Interviewer: Which surface does the binder cover?

Designer: Mostly one face of the target built around its loop D85 to V91, with strand residues Y79 and R81 alongside and D141, P142, D161 and M164 at the edges. It is a patch of backbone, small side chains and several acids. The target is a DUF4232 domain-containing protein from Streptomyces roseoverticillatus, and the binder is a 65-residue miniprotein.

Interviewer: Here are the sequences.
The target: MTACGSSENKTAPKKEPSAASPSTEEGEPGEEEDDKPQDKGDACAPQDMKLEAGSQSGKVLLVATNTGKKPCTAYGFPYIRFDQDQATAGVSEESKPKAPVKVAPGKSAYAAITPTAPNGEGGPGREAHKLSVTFQTPSGDPLQGAPATPALPNNTLHVDDQAMATYWLPDEAAALKG
The starting binder: QKERYITMLIFGPKEELEKLAKEIEKNKKIKLSALKQLIEDYKEDAKYDYKPGSHYIRIRIPVKR

The predicted pose of the binder on its target:
Amino acid sequence: MTACGSSENKTAPKKEPSAASPSTEEGEPGEEEDDKPQDKGDACAPQDMKLEAGSQSGKVLLVATNTGKKPCTAYGFPYIRFDQDQATAGVSEESKPKAPVKVAPGKSAYAAITPTAPNGEGGPGREAHKLSVTFQTPSGDPLQGAPATPALPNNTLHVDDQAMATYWLPDEAAALKG
Amino acid sequence: QKERYITMLIFGPKEELEKLAKEIEKNKKIKLSALKQLIEDYKEDAKYDYKPGSHYIRIRIPVKR
Repeated sequence: MTACGSSENKTAPKKEPSAASPSTEEGEPGEEEDDKPQDKGDACAPQDMKLEAGSQSGKVLLVATNTGKKPCTAYGFPYIRFDQDQATAGVSEESKPKAPVKVAPGKSAYAAITPTAPNGEGGPGREAHKLSVTFQTPSGDPLQGAPATPALPNNTLHVDDQAMATYWLPDEAAALKG
Repeated sequence: QKERYITMLIFGPKEELEKLAKEIEKNKKIKLSALKQLIEDYKEDAKYDYKPGSHYIRIRIPVKR
């Protein structure tokens, strides 16, 4: 195996456009061992967090502030649901940080919601009135228990089928960048 | 440029999620809009609230930029 790699076509082969057509992958059914204790690790949980949602630059900025006495970790991304939707909003994989955000007492983690796709690509949309935010366990499962339900700015948000959240990020600018 | 993926959870009664997962597996090229319509066509349980022990499935769907 050539470890040294002739990297003329490897000069940083990463998110290269156009190399292959998009492909559809199978959905993953959830696991049904719901009676077992959930391994929460040090995940941030809504009873220890103050969640705020505010309008910023056409997005909704979520700020989760640790009001507890111990540090916690904001794993992954917020699972976002509007109103009584069964499905969560999508996540921008491009926003994934290098490491989960560690949130000391008094500090915050940030995420942003882009409520609609550009150019109407998400369909006609609707007005949403409730926002539910669920944290993740270290394994990526939704944290058991009631979600956080911060008030939407102006108590409404126009959303479409491609509403999208970022990962939890260490600062506001990172979240708004997308 | 690589395709992007949307990850979402869909909560609901176990039997309904099993049917939905089978439909998604049969339609490996299902588009997001068709998936959203399929979910909305699921029973009038659109008011299903997450609670401890709720069943869910995780879906990963490619989308264009």
Is any of this measured?

Designer: No. The structures and the binding outcomes we discuss are all computed, and none comes from an experiment. The starting design is the first current lead. Its strand 1 runs along the target loop, where the backbones of L9 and F11 pair with T88 and Q86.

Interviewer: Step one makes four substitutions: I6K, F11H and K14R, plus Y50T in a loop. Does this variant hold on to the target more tightly?

Designer: Seemingly not; its predicted grip loosens, and the current lead stays. Before, I6 sits against the target's G90 and M164, F11 covers R81 and P142, K14 forms a salt bridge with E32, and Y50 makes only light contact. With all four changed, the model finds no reliable placement. A likely factor is that lysine and histidine are more polar than the isoleucine and phenylalanine they replace, but the four effects can't be separated.

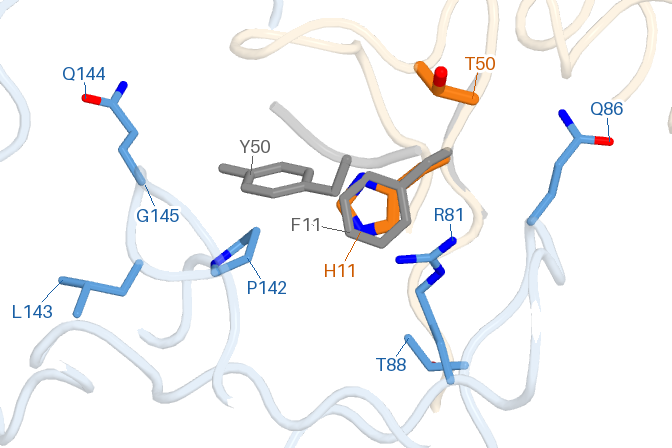
F11H and Y50T near target residues R81, Q86 and P142, with the old side chains gray, the new ones orange and the target's residues blue. Only one of the repeated predictions is pictured each time, with dashes for its possible hydrogen bonds; the text follows the consensus of the predictions, so the two can differ.

Interviewer: Next come two loop substitutions, K36P and P52K. Tell me plainly whether they help or harm the binder's binding.

Designer: They harm it, by prediction, so the lead is unchanged. K36 lies against the target's D161 and P52 against G145; afterwards neither contact can be placed with confidence. Proline at 36 removes a positive charge beside an acid, which may matter, though P52K could share the blame.

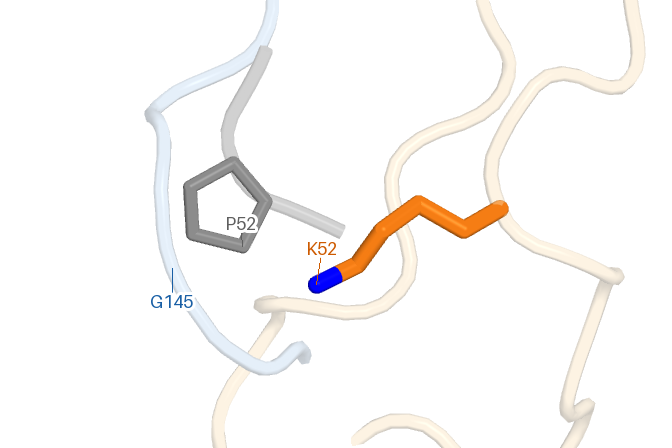
P52K beside the target's G145.

Interviewer: Step three combines L9F and I10M in strand 1, N27D in helix 1 and R60Y in strand 3. Is this variant a stronger binder than the current lead?

Designer: No, it is predicted to be weaker, and it is dropped. L9 packs against the target's Y79 and P142 while its backbone pairs with T88. I10 covers Q86 and A87, R60 has a salt bridge with E25, and N27 touches nothing steadily. The new complex isn't resolved with confidence. R60Y gives up a charge pairing, and phenylalanine is bulkier than leucine; either could contribute.

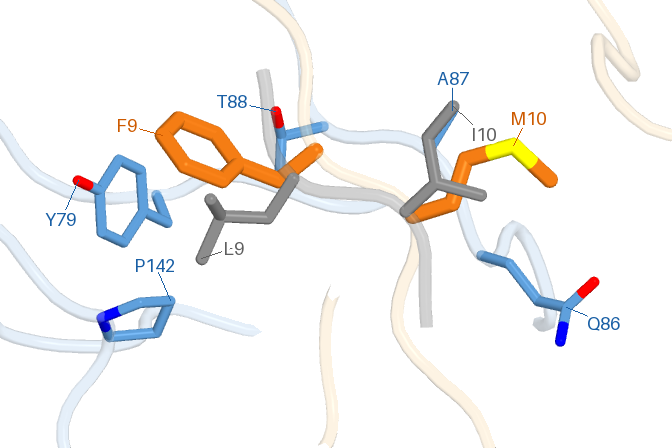
L9F and I10M near target residues Y79, A87, T88 and P142.

Interviewer: Now three loop substitutions: L35F, L38S and H55N. Does the variant hold on to the target more tightly?

Designer: Seemingly not; the predicted grip loosens and the lead stands. Only H55 has a steady contact beforehand, with the target's E32; L35 and L38 have none. The model can't settle where the new side chains go, so the contacts don't explain the loss.

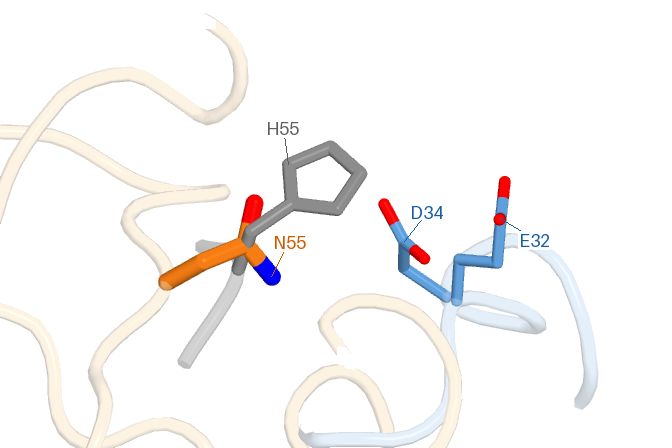
H55N near the target's E32 and D34.

Interviewer: The next step has I24T in helix 1, with K29S and L32Y in the loop after it. Help or harm?

Designer: Neither, really: predicted binding is about the same, and the current lead is kept. Positions 24 and 29 have no steady target contact before or after. L32 rests on the target's Q162, while Y32 does not, and the whole binder is placed differently. Losing that one contact seems affordable here, perhaps because it lies at the edge.

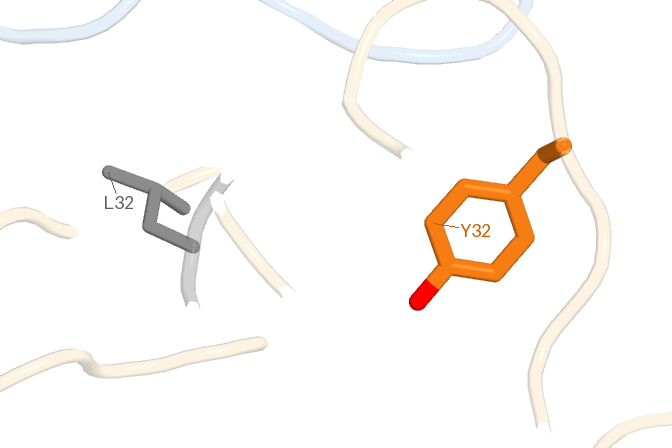
L32Y, with no target residue close enough to be drawn.

Interviewer: Step six is M8E and F11Y in strand 1, plus K29R. Is it stronger than the current lead?

Designer: No, weaker by prediction, so it isn't carried forward. M8 lightly touches the target's A87, T88 and A89, F11 covers R81 and P142, and K29 has no steady contact. None of the replacements can be placed reliably. Glutamate brings a charge to a spot lined by small, uncharged residues, a plausible cost, but F11Y also adds a polar hydroxyl to a packed ring.

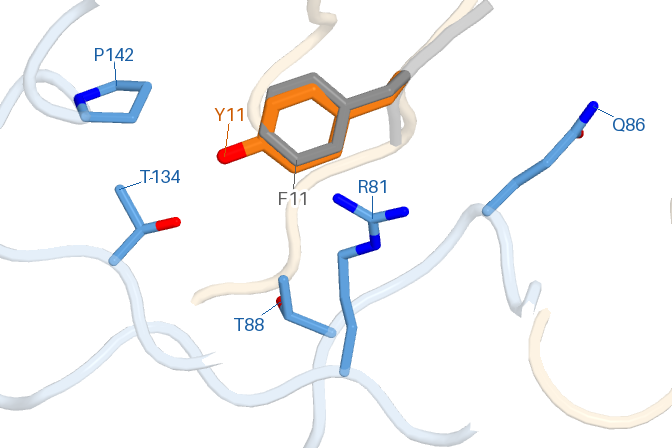
F11Y near target residues R81, Q86, T88 and P142.

Interviewer: Then Y5N, M8W and L9Y, all in strand 1, with I24S in helix 1. Does that variant hold more tightly?

Designer: Seemingly not; the model expects a looser grip, and the lead remains. Y5 only brushes the target's V91 and E93, M8 lies lightly over A87 to A89, and L9 fills the space by Y79 and P142. I24 contacts nothing steadily. No dependable arrangement emerges afterwards. Two larger aromatic side chains at 8 and 9 may crowd this close strand pairing.

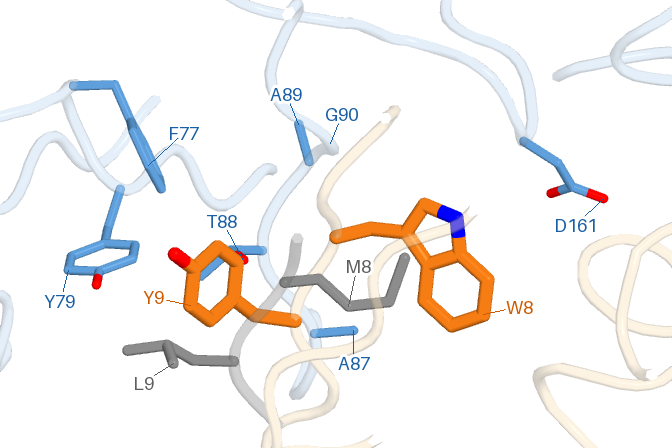
L9Y and M8W near target residues Y79, A87, T88 and A89.

Interviewer: Step eight has Y5R and L9I in strand 1, D49S in strand 2 and Y56E in strand 3. Tell me plainly: help or harm?

Designer: Harm, in the predictions, and the lead is untouched. Y56 hydrogen-bonds to the target's D141 and packs on P142; L9 has its usual place by Y79, P142 and T88. Y5 and D49 make only slight contacts, D49 with Q84. The new contacts are uncertain. Y56E would set an acid near an acid, a likely problem, though it isn't tested alone.

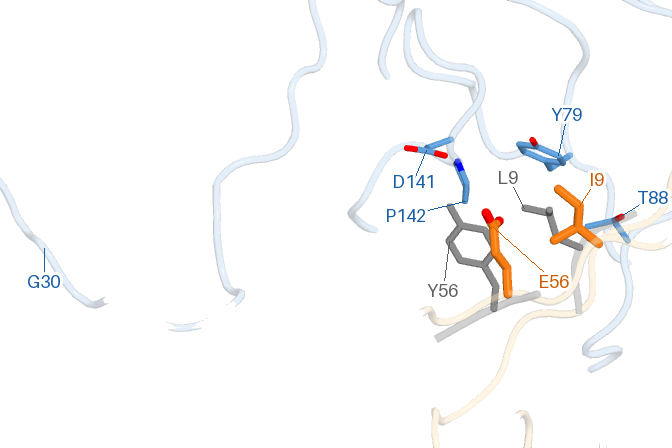
L9I and Y56E near target residues Y79, T88, D141 and P142.

Interviewer: Only two now: I6L in strand 1 and Y50F in a loop. Is this a stronger binder than the lead?

Designer: No, equivalent by prediction, so the lead stays. L6 keeps the contacts of I6 with the target's G90 and M164, and F50 packs on R81 where Y50 made only light contact. The binder shifts a little. Leucine and isoleucine are similar in size and greasiness, which probably explains why 6 accepts the exchange.

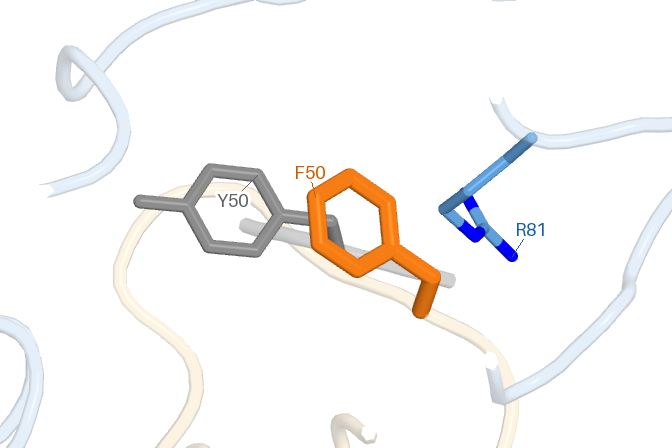
Y50F against the target's R81.

Interviewer: Step ten is M8D, L9P and D49E. Does it hold on more tightly?

Designer: Seemingly not; its predicted grip loosens, and we return to the same lead. M8 and D49 start with light contacts, while L9 has both packing and backbone hydrogen bonds to T88. The model gives no trustworthy arrangement for the variant. Proline lacks the backbone N–H that strand pairing often uses, so L9P is a natural suspect, but M8D also introduces a charge.

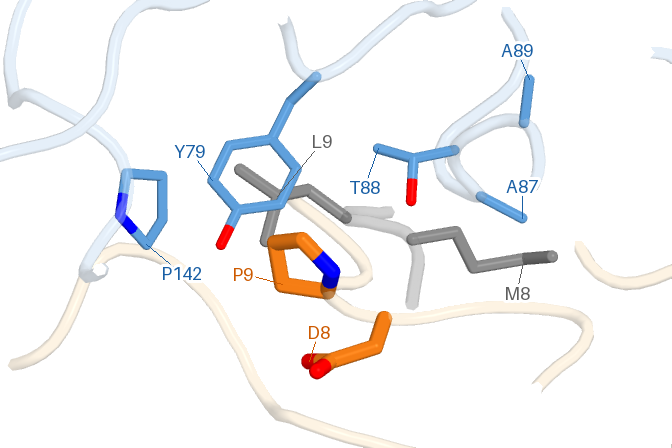
L9P and M8D near target residues Y79, A87, T88 and P142.

Interviewer: Next, G12A, L35F and Q37K, all in loops. Help or harm?

Designer: They help, by prediction, and this variant becomes the current lead. A12 grazes the target's Q86 just as G12 did. F35 now lightly touches A87, and K37 comes near D161, where L35 and Q37 had no steady contact. The binder also sits differently. A positive lysine near an acid is favorable chemistry, but the three substitutions aren't separated. L35F also appears in the losing step four, so its company matters.

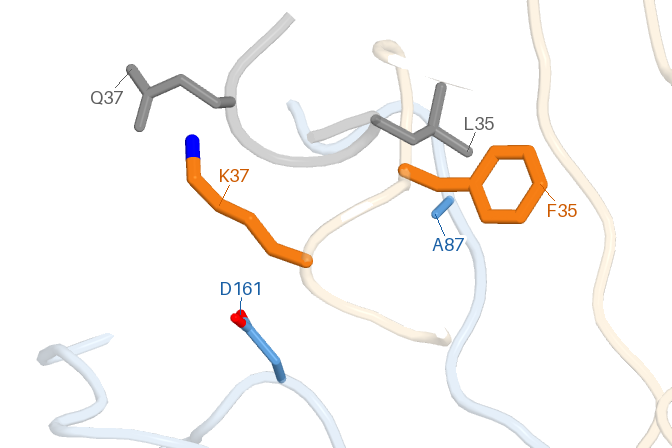
L35F and Q37K near the target's A87 and D161.

Interviewer: Building on that, N27D in helix 1 with L38S, I39G and E44V in loops. Is it stronger than the new lead?

Designer: Yes, stronger by prediction, and it takes over as the lead. L38 packs on the target's D161; S38 lightly touches G125, R126 and D161, and G39 now brushes D161. Positions 27 and 44 stay clear of the target. Elsewhere F11 gains T88, and the backbone of E40 bonds to D161 despite the like charges nearby. R4 loses E94, and T7 loses F77 and a backbone bond with V91. With gains and losses mixed, the contacts don't settle the reason.

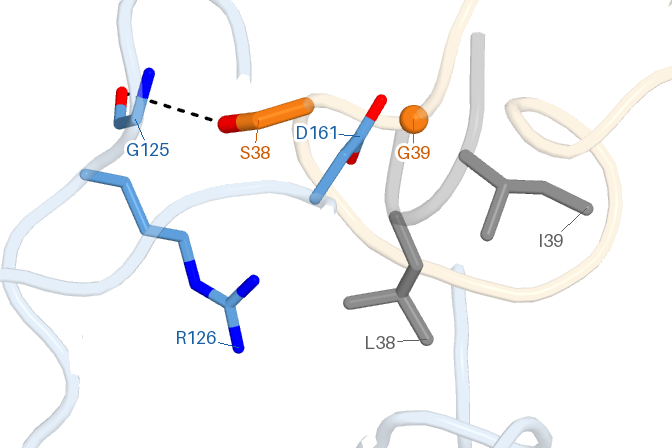
L38S and I39G near target residues G125, R126 and D161.

Interviewer: Step thirteen is I6V, L32G and K36F. Does it hold on more tightly?

Designer: Seemingly not; the predicted grip loosens by a wide margin, and the lead stays. In this lead, I6 packs on the target's Q162, L32 grazes D161, and K36 lies over D85 and A87 with its side chain bonded to the backbone of D161. The variant has no dependable placement. Phenylalanine can't replace lysine's charge or hydrogen bond, a probable part of the loss.

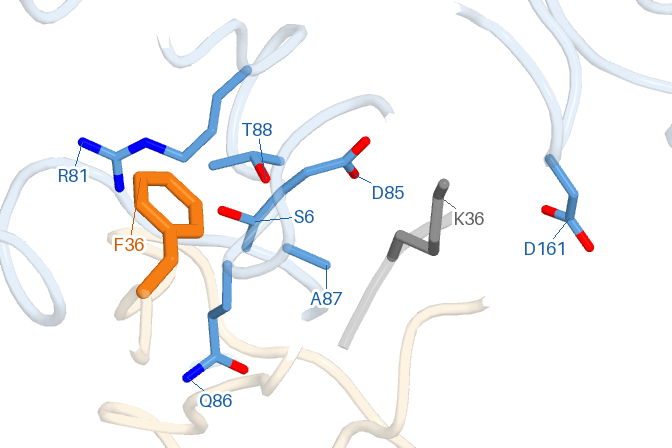
K36F near target residues D85, A87 and D161.

Interviewer: Now L9V, F35Y and K36Q. Help or harm?

Designer: Harm, as predicted, and the lead holds. This time the contacts are visible. V9 keeps its backbone bonds with the target's T88 and packs on Y79 and T88, but loses P142. Y35 repeats F35's contacts with Q86 and A87. Q36 still reaches D85 and D161 but leaves A87. Smaller valine and uncharged glutamine may each cost something.

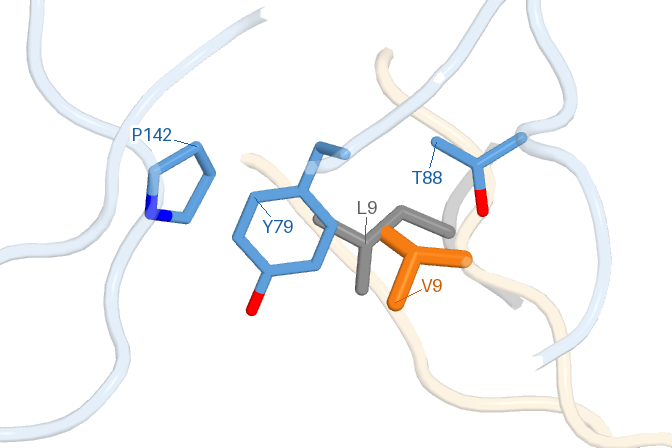
L9V near target residues Y79, T88 and P142.

Interviewer: Next are F11S in strand 1 and H55Q in a loop. Is the variant stronger?

Designer: No, weaker by prediction, so it is set aside. F11 covers the target's R81, T88 and P142 and pairs by backbone with Q86; S11 keeps only a hydrogen bond to R81. Q55 gains one to D34, and K14 gains a salt bridge with E33. Those additions don't offset the loss, probably because serine is too small to fill phenylalanine's place.

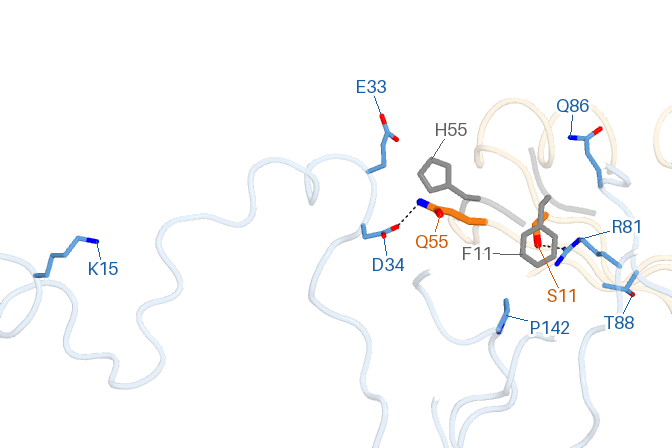
F11S and H55Q near target residues D34, R81, Q86 and P142.

Interviewer: Step sixteen has I6R, K36R, K51S and Y56M. Does it hold on more tightly?

Designer: Seemingly not; the grip is predicted to be far looser, and the lead remains. I6 touches the target's Q162, K36 engages D85, A87 and D161, and Y56 bonds to D141 and packs beside P142. K51 has no steady contact. The new contacts can't be trusted. K36R preserves charge, so charge at 36 isn't sufficient in this combination; Y56M loses a hydroxyl, and I6R adds a charge.

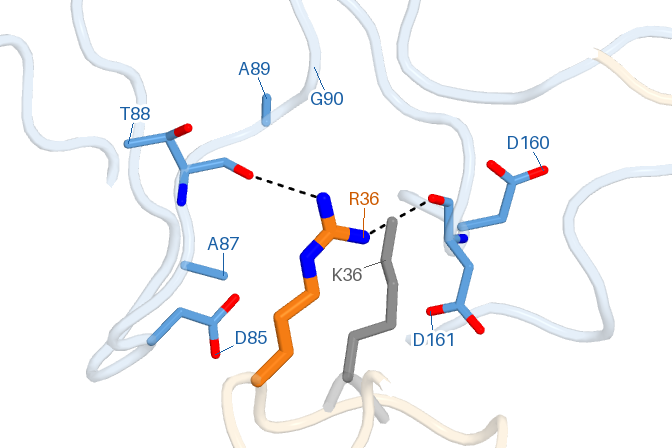
K36R near target residues D85, A87 and D161.

Interviewer: Then Y48A in strand 2 with H55N in a loop. Help or harm?

Designer: They help, according to the model, and the variant becomes the current lead. Neither position has a steady target contact before or after. The binder shifts, and S38 gains a hydrogen bond to the target's D161. That may contribute, but the contacts don't show which substitution is responsible.

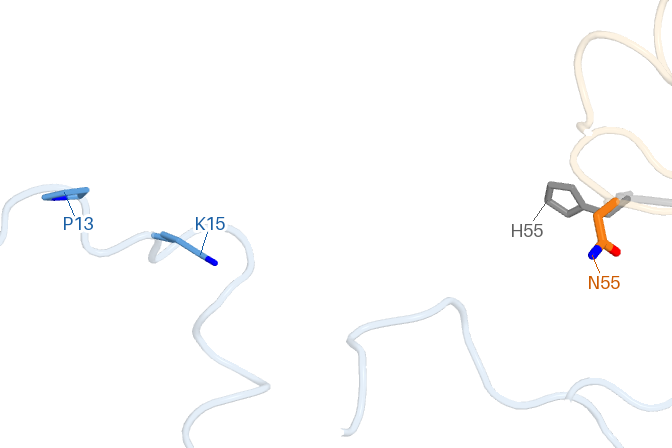
H55N near the target's P13 and K15.

Interviewer: And F11L, K36A, K37Q and K51V together: stronger than this lead?

Designer: No, far weaker by prediction, and the lead is retained. L11 keeps its backbone bonds with the target's Q86 but swaps R81 and P142 for E28 and P29. A36 loses D85, A87 and D161; Q37 loses R126 and a backbone bond to D85; V51 loses the salt bridge with D141. F35 also loses its contacts with Q86 and A87. New contacts by Y5, L9 and F35 don't compensate. Removing three lysines from an acidic surface is a likely cause, though F11L is mixed in.

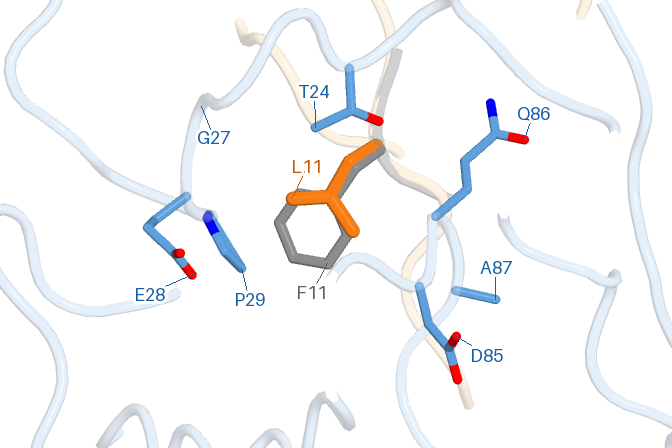
F11L near target residues E28, P29 and Q86.

Interviewer: So which design is best overall?

Designer: The one from step seventeen, which combines G12A, N27D, L35F, Q37K, L38S, I39G, E44V, Y48A and H55N. It is predicted to bind far better than the start.
The final binder: QKERYITMLIFAPKEELEKLAKEIEKDKKIKLSAFKKSGEDYKVDAKADYKPGSNYIRIRIPVKR

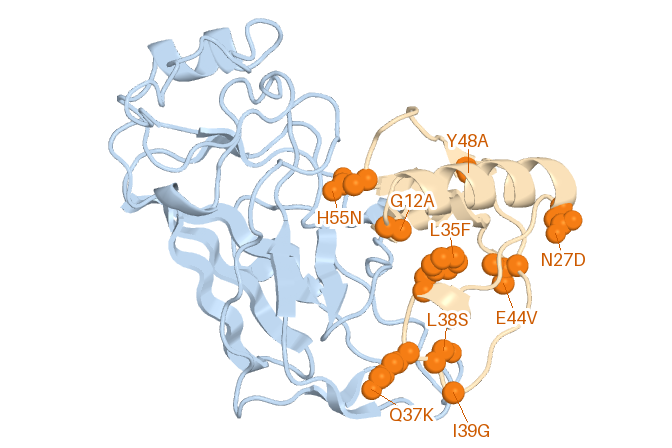
The whole final complex, with the target pale blue, the binder pale orange and the side chains that differ from the start shown as orange spheres.

Interviewer: What does this target want from a binder?

Designer: The predictions favor a strand along the 86 to 88 stretch, with leucine at 9 and phenylalanine at 11 packing around Y79, R81 and P142. Every replacement tried at either position belongs to a losing combination, so keep both, while remembering that none was tested alone. Position 6 wants a greasy side chain: leucine is tolerated, while lysine, arginine and even valine appear only in losing sets.

Around the acids D85, D141 and D161, the models favor lysines at 36, 37 and 51, and R58 also pairs with D141. Lysine looks the safest choice at 36, since proline, phenylalanine, glutamine, arginine and alanine all come with losses. Y56 is worth keeping for D141 and P142, and a small polar serine at 38 suits D161 in the final design.

Avoid acids at 8 and 56, proline in the pairing strand, and stripping several lysines at once. Treat L35F, L38S and H55N as dependent on context: together they lose in the starting design, yet each later joins a winning set.